# Substitutions in a nanobody designed against a STAS domain-containing protein

Target, a STAS domain-containing protein from *Magnetospirillum*: MQYKVQNDGNIALVVLEGQLDFSANDTFEKLLDTLKSSKPAKLVFDLSGLTTIDSVGLGLLYIASEDLQGVPVVLRNPQGYVARLLDLTDASKMFQIERM

Starting nanobody, numbered sequentially along the chain: QVQLVESGGGSAQPGGSLRLSCAVSGSILFIVTLGWFRQAPGKQRELVARISVMDGIINYADSVKGRFTISRDNGWNTVYLQSNSLKPEDSAVYYCNVKAFVRGKRSPYDYWGQGTQVTVSS

This is the structural model for those sequences.
């Protein structure tokens, strides 16, 4: 998994690429430290470059909200297989999902 | 803290059945998997059955396929193992397992119950 963080005012836009699964754990932890330092008011994960996600990956997105003390988390532009998995798991109960 | 409490173990004759239950509680934020492992004396702990929460996929050990059925309640507070057509080689301590994210940790970990003994007479 690779990521870029783009700050737009108090919004942190995180562009994710590749696989969000158990192998991403160490990389995601570093991402959370970066986000915690910037103290955003809103967190957006752009999923357009994400090819896979599993239960661990979904749990990591949930932990991001908890680690940032309930900062709103938006999942943006999931594609293909990732979009179908998010729909199947009813992830909209845990996250706001945007399609643009 | 995560707490797992197994019940339903005991003695059975070959061909008999037992239903195991595990109550799951504690400071769980997100469950990754729920399942059952077992350990016979002198052997390593082995997977029996496991459910992945995200997609509902169930994995069984080859040795129990067609005989054991794992299930759970809607809230993921209880996991069950219906163990049919029991054999002496099924004798073991059965452990409930959850892999989960808990409050205060950034990685998922495995949590285990104390175990319940299943003994199938030879």
């Amino acid at each position: 998994m690779q990521y870029k963080v783009q700050n737009d005012g108090n919004i942190a836009l995180v562009v994710l690429e590749g696989q969000l699964d158990f192998s991403a754990n160490d990389t995601f932890e570093k991402l959370l430290d970066t986000l915690k330092s910037s103290k955003p008011a809103k967190l957006v994960f752009d999923l357009s470059g994400l090819t896979t996600i599993d239960s661990v990956g979904l749990g990591l997105l949930y932990i991001a909200s908890e680690d940032l003390q309930g900062v709103p988390v938006v999942l943006r532009n999931p594609q293909g297989y990732v979009a179908r998995l998010l729909d199947l798991t009813d992830a909209s109960k845990m996250f706001q999902i945007e399609r643009m | 803290q995560v707490q797992l409490v197994e019940s339903g173990g005991g003695s059975a004759q070959p061909g008999g059945s037992l239903r195991l239950s595990c109550a799951v509680s504690g400071s769980i934020l997100f469950i990754v998997t729920l399942g059952w492992f077992r350990q016979a004396p002198g052997k390593q702990r082995e997977l029996v059955a496991r459910i992945s929460v995200m997609d509902g996929i169930i994995n069984y050990a080859d040795s129990v396929k067609g005989r054991f059925t794992i299930s759970r309640d809607n809230g993921w507070n209880t996991v069950y193992l219906q163990s049919n057509s029991l054999k002496p080689e099924d004798s073991a301590v059965y452990y409930c397992n959850v892999k989960a994210f808990v409050r205060g940790k950034r990685s998922p970990y495995d949590y285990w119950g104390q175990g319940t003994q299943v003994t199938v007479s030879s």

All structures and binding effects described here were computed, not measured.

## The CDR loops against the target's helices

The Val53Ser/Phe101Thr form of the binder was predicted to grip the target less tightly than the starting design. In CDR2, Val53 had only grazed target Ser55, whereas Phe101 in CDR3 had packed against target Val56, Gly59, Leu60 and Ile63. The mutant could not be reliably positioned, and the two effects were not separated.

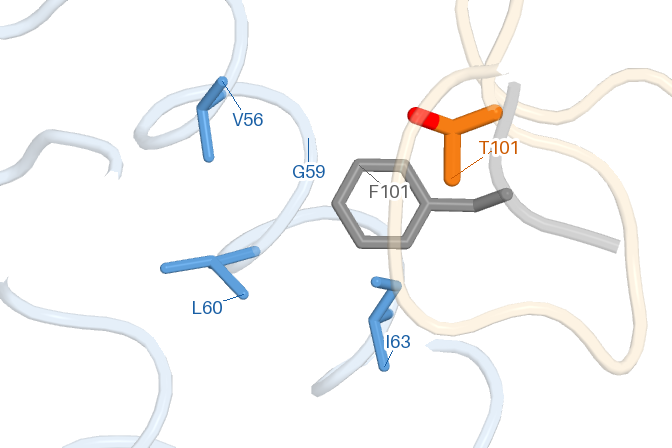
Phe101Thr beside target Val56, Gly59, Leu60 and Ile63, with the old side chain gray, the new one orange and target residues blue. Only one of the repeated predictions is pictured each time, with dashes for its possible hydrogen bonds; only those that persist from model to model count as bonds in the text.

Phe30Leu/Arg106Trp pushed predicted binding downward. Phe30 in CDR1 had rested on target Leu58 and Gly59, while Arg106 in CDR3 had lain along target Glu29 and Leu32 and formed salt bridges with Asp33 and Asp67. The mutant lacked both that ring and that charge, and its placement was uncertain.

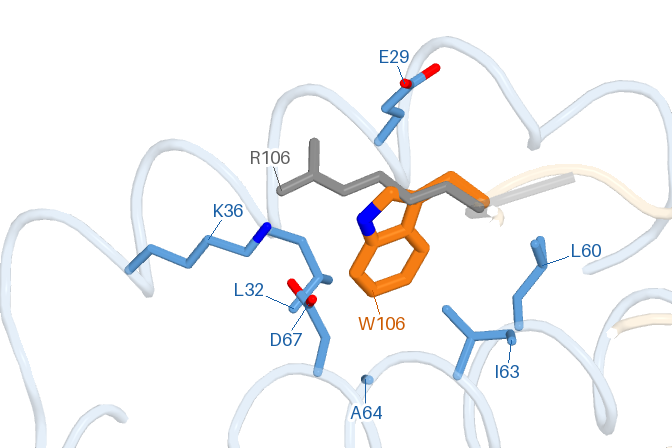
Arg106Trp with target Glu29, Leu32, Lys36, Ile63 and Asp67.

The Arg103Tyr variant showed reduced binding in the prediction. Arg103, in CDR3, had formed a salt bridge with target Glu66, which a neutral tyrosine cannot reproduce. No dependable complex emerged, suggesting that the ion pair helped seat the loop.

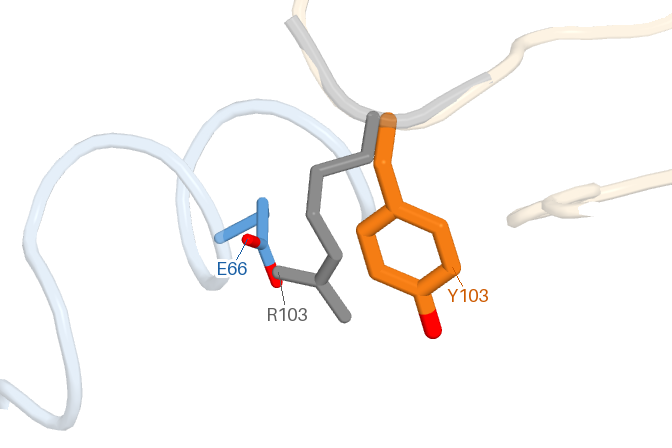
Arg103Tyr with target Glu66.

Phe30Ile/Phe101Leu was predicted to make the binder less potent, and left its orientation unresolved. Both phenylalanines had covered target Gly59. Glycine leaves a flat spot on a helix, which rings may fill better than branched side chains.

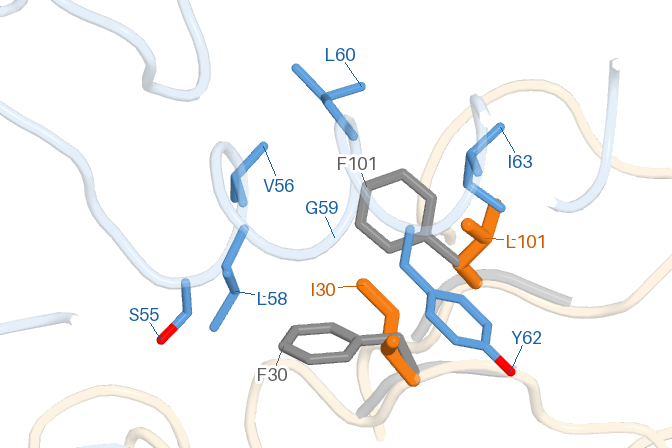
Phe30Ile/Phe101Leu laid onto the earlier pose, with target Val56, Leu58, Gly59, Leu60 and Ile63.

For predicted binding, Val32His was detrimental. Val32, in CDR1, had packed against target Ser55, and the mutant could not be placed with confidence. A larger, polar ring may have fitted poorly there. The starting sequence remained the working design.

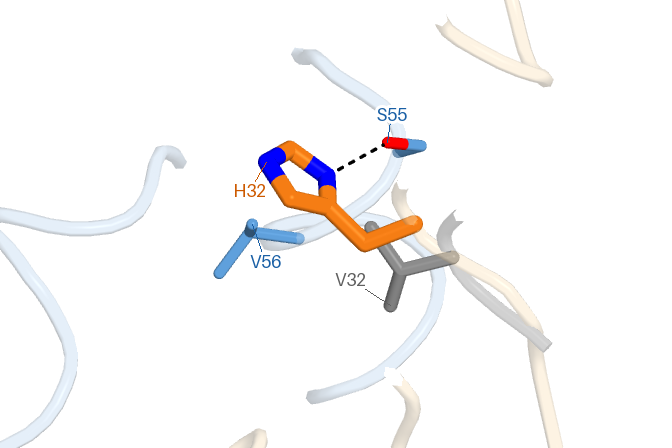
Val32His with target Ser55 and Val56.

## CDR3 and the target's acidic helix

The Val32Ile/Ser107Arg form was predicted to grip the target far more tightly, and became the working design. Ile32 packed on target Val56, where valine had met Ser55. In CDR3, Ser107 had hydrogen-bonded to target Asn25; arginine lay against that residue and reached Asp26 and Glu29 to form salt bridges. These gains apparently outweighed a lost hydrogen bond between binder Ser52 and target Ser55.

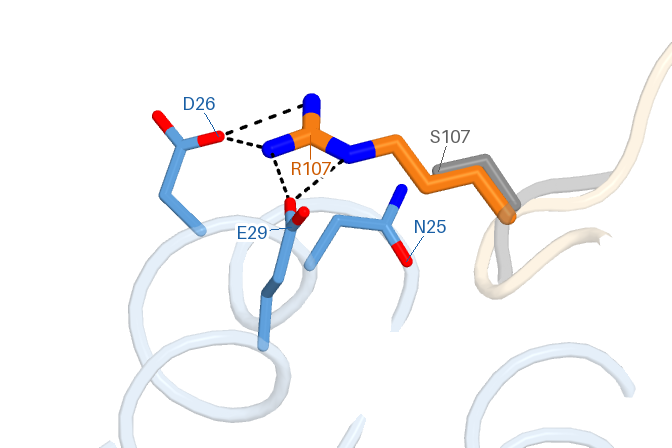
Ser107Arg with target Asn25, Asp26 and Glu29.

Lys105Tyr/Arg106Lys drove computed binding sharply downward. Binder residue 105 only brushed target Ile63, before and after. Lys106 kept the salt bridges to target Asp33 and Asp67 but lost the packing on Leu32. Charge alone may not have replaced arginine's broad guanidinium group, although the tyrosine could also have contributed.

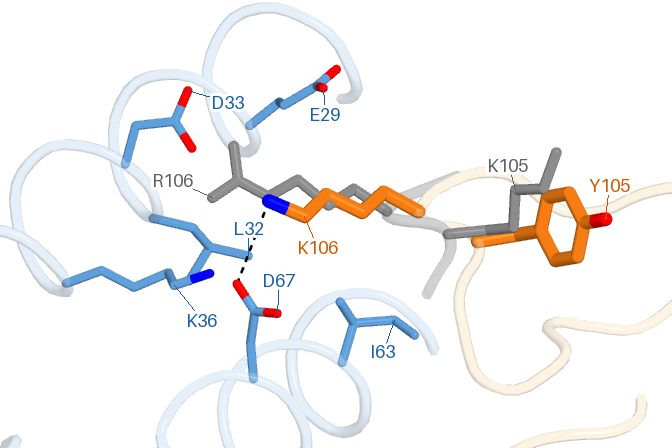
Lys105Tyr/Arg106Lys with target Glu29, Leu32, Asp33, Ile63 and Asp67.

The Arg107Gly variant showed weaker modelled binding. Glycine hydrogen-bonded to target Asn25 through its backbone, but the salt bridges to Asp26 and Glu29 were gone. Since Ile32 was retained, this isolated a contribution from the arginine side chain.

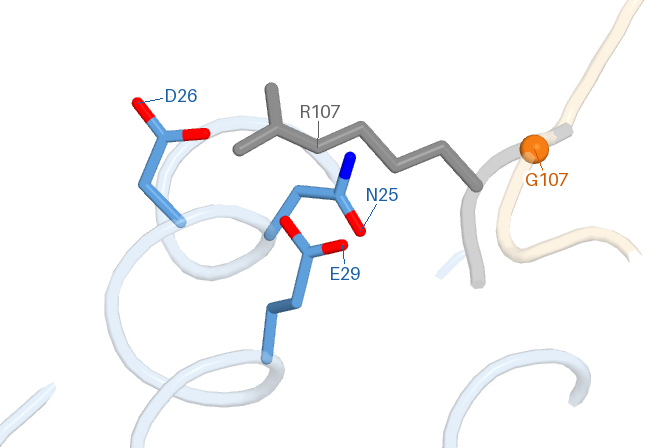
Arg107Gly with target Asn25, Asp26 and Glu29.

Arg107Trp likewise left the binder less potent than the working design in the prediction. Tryptophan still packed on target Asn25 but formed no ion pairs. Nearby, binder Arg106 lost its packing on target Glu29, while binder Arg103 gained packing on Glu66. Bulk seemed no replacement for positive charge.

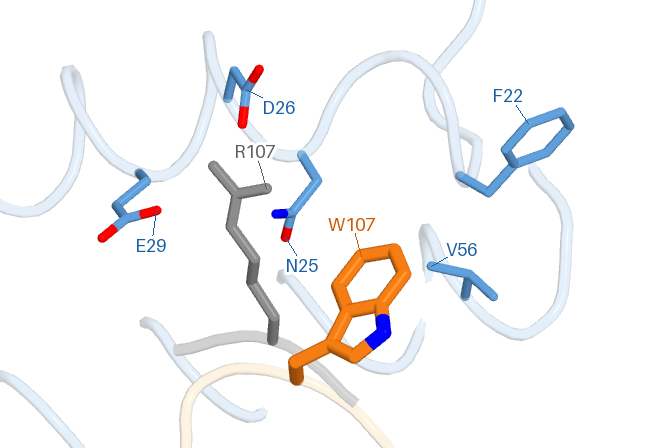
Arg107Trp with target Phe22, Asn25, Asp26, Glu29 and Val56.

## CDR2 and CDR3 at the nonpolar surfaces

For predicted binding, Asp55Leu was strongly beneficial, and it was carried forward. The binder's Asp55, in CDR2, had made no persistent contact, whereas leucine packed against target Leu85 and Thr89. Replacing an unpaired carboxylate with a hydrophobic side chain probably let the loop bury more nonpolar surface.

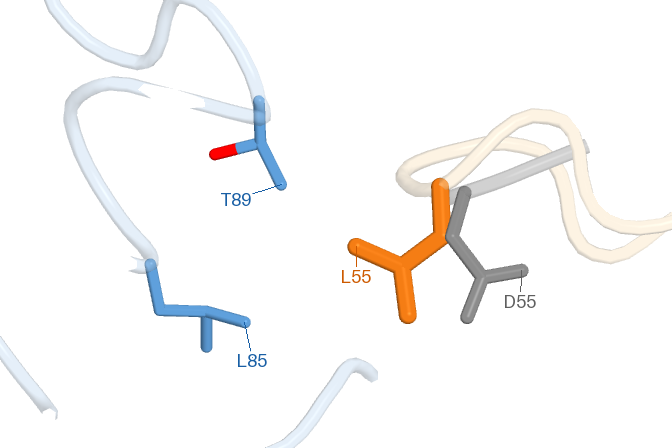
Asp55Leu with target Leu85 and Thr89.

The Phe101Trp/Arg107Ser form was expected to hold the target far less tightly, and yielded no trustworthy complex. Serine could not supply the salt bridges of Arg107. Tryptophan may also have been too large for the site between target Val56 and Ile63, though it was not tested alone.

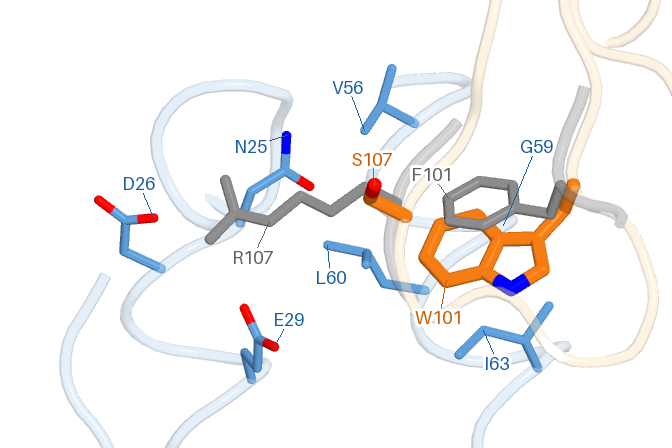
Phe101Trp/Arg107Ser laid onto the earlier pose, with target Asn25, Asp26, Glu29, Val56, Gly59, Leu60 and Ile63.

Met54Tyr/Phe101Gln pushed predicted binding steeply downward, again without a reliable placement. In the working design, Met54 of CDR2 packed on target Leu58 and Thr89. Tyrosine may have crowded that spot, or polar glutamine may have suited the hydrophobic site of Phe101 poorly.

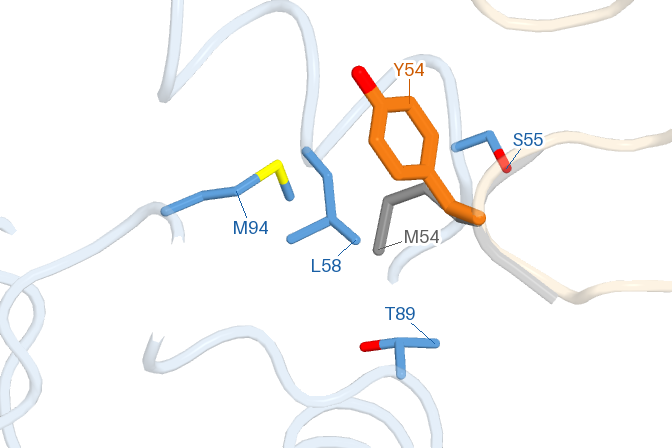
Met54Tyr laid onto the earlier pose, with target Ser55, Leu58, Thr89 and Met94.

The Ser52Asp/Met54His variant showed improved binding in the calculation and became the working design. Ser52 in CDR2 had no longer made a stable contact, and aspartate restored the hydrogen bond to target Ser55. His54 exchanged methionine's packing on target Leu58 and Thr89 for a hydrogen bond to Asp90 and packing on Met94. Either new polar contact, or both, could explain the gain.

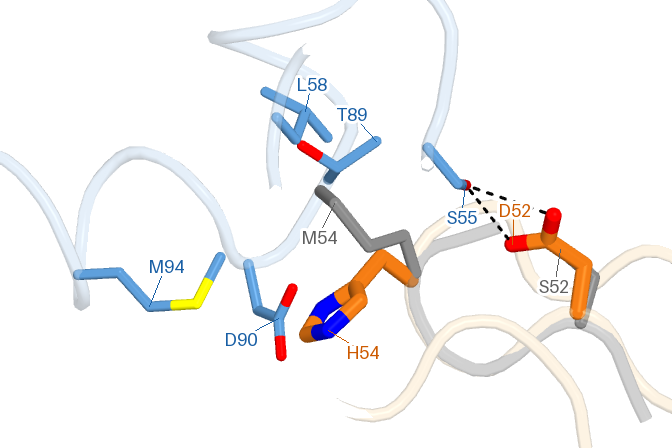
Ser52Asp/Met54His with target Ser55, Leu58, Thr89, Asp90 and Met94.

## Aromatic, charged and aliphatic contacts of CDR3 and CDR1

Phe101Tyr/Arg107Ser was predicted to render the binder less potent. Tyr101 preserved the packing on target Gly59, Leu60 and Ile63 and added a hydrogen bond to the Val56 backbone, while binder Pro108 gained contact with target Phe22. Ser107 hydrogen-bonded to target Asn25 but made no salt bridges. The earlier single substitutions at 107 pointed to that loss as the likelier cause.

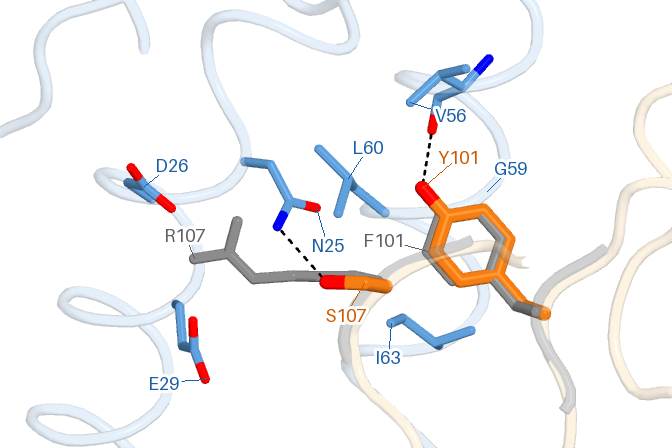
Phe101Tyr/Arg107Ser with target Asn25, Asp26, Glu29, Val56, Gly59, Leu60 and Ile63.

On its own, Arg106Trp was strongly detrimental to computed binding. Tryptophan packed broadly, against target Phe28, Glu29, Leu32, Ile63, Ala64 and Asp67, and removed a positive charge from beside target Lys36. However, the salt bridges to Asp33 and Asp67 disappeared, as did that between binder Arg107 and target Glu29. Wider packing apparently could not repay the lost ion pairs.

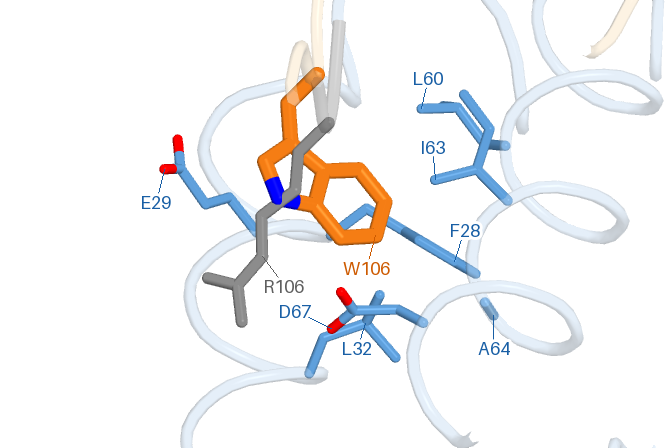
Arg106Trp with target Phe28, Glu29, Leu32, Ile63, Ala64 and Asp67.

The Leu29Val form was predicted to grip about as tightly as the working design, and was not adopted. This CDR1 residue kept its packing on target Glu66 and traded Ile63 for Tyr62, while binder Arg107 gained packing on target Asp26. The site seemed to accept either aliphatic side chain.

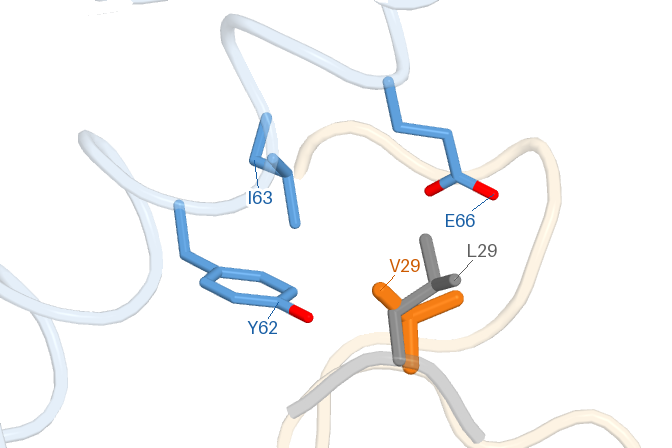
Leu29Val with target Tyr62, Ile63 and Glu66.

Ile32Leu/Arg107Gln moved predicted binding downward. The binder's Leu32 packed on target Ser55 and Val56 as isoleucine had, although binder Leu55 lost contact with target Leu85. Gln107 stayed against target Asn25 but lacked the salt bridges to Asp26 and Glu29, a deficit shared by every replacement of this arginine.

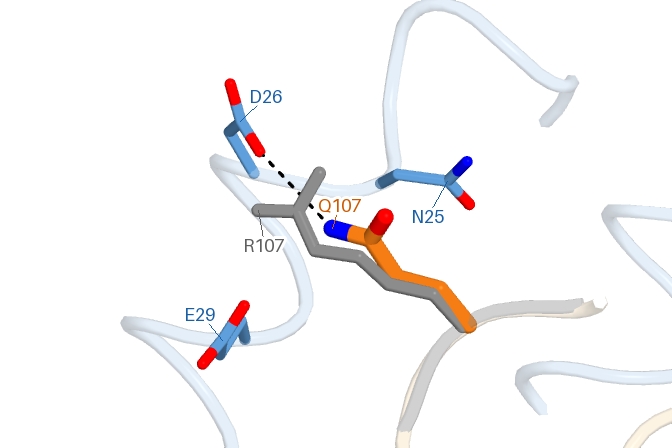
Arg107Gln with target Asn25, Asp26 and Glu29.

## What the predictions favored

The best design carried Val32Ile/Ser52Asp/Met54His/Asp55Leu/Ser107Arg. It had a confidently modelled interface and was predicted to bind far better than the starting nanobody.

Final sequence: QVQLVESGGGSAQPGGSLRLSCAVSGSILFIITLGWFRQAPGKQRELVARIDVHLGIINYADSVKGRFTISRDNGWNTVYLQSNSLKPEDSAVYYCNVKAFVRGKRRPYDYWGQGTQVTVSS

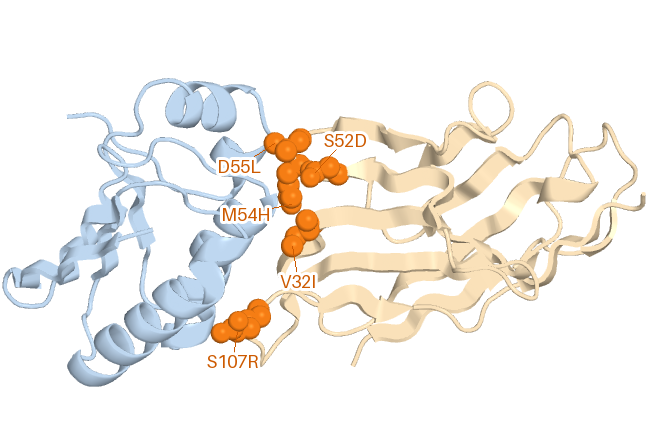
The final complex, with the target pale blue, the binder pale orange and side chains that differ from the start as orange spheres.

The predictions favored a hydrophobic core flanked by arginines. Binder Phe30 and Phe101 covered the helix around target Gly59, although neither was varied alone. Aliphatic side chains suited binder position 32, against target Ser55 and Val56, and position 55, against target Leu85; position 29 accepted leucine or valine. Binder Asp52 and His54 were favored as a pair, hydrogen-bonding to target Ser55 and Asp90.

Along the acidic flank, the predictions called for arginine at binder positions 103 (facing target Glu66), 106 (Asp33 and Asp67) and 107 (Asp26 and Glu29). They argued against histidine at binder position 32, against leaving aspartate at 55 and, most consistently, against trading these arginines for neutral residues, even ones that packed more widely.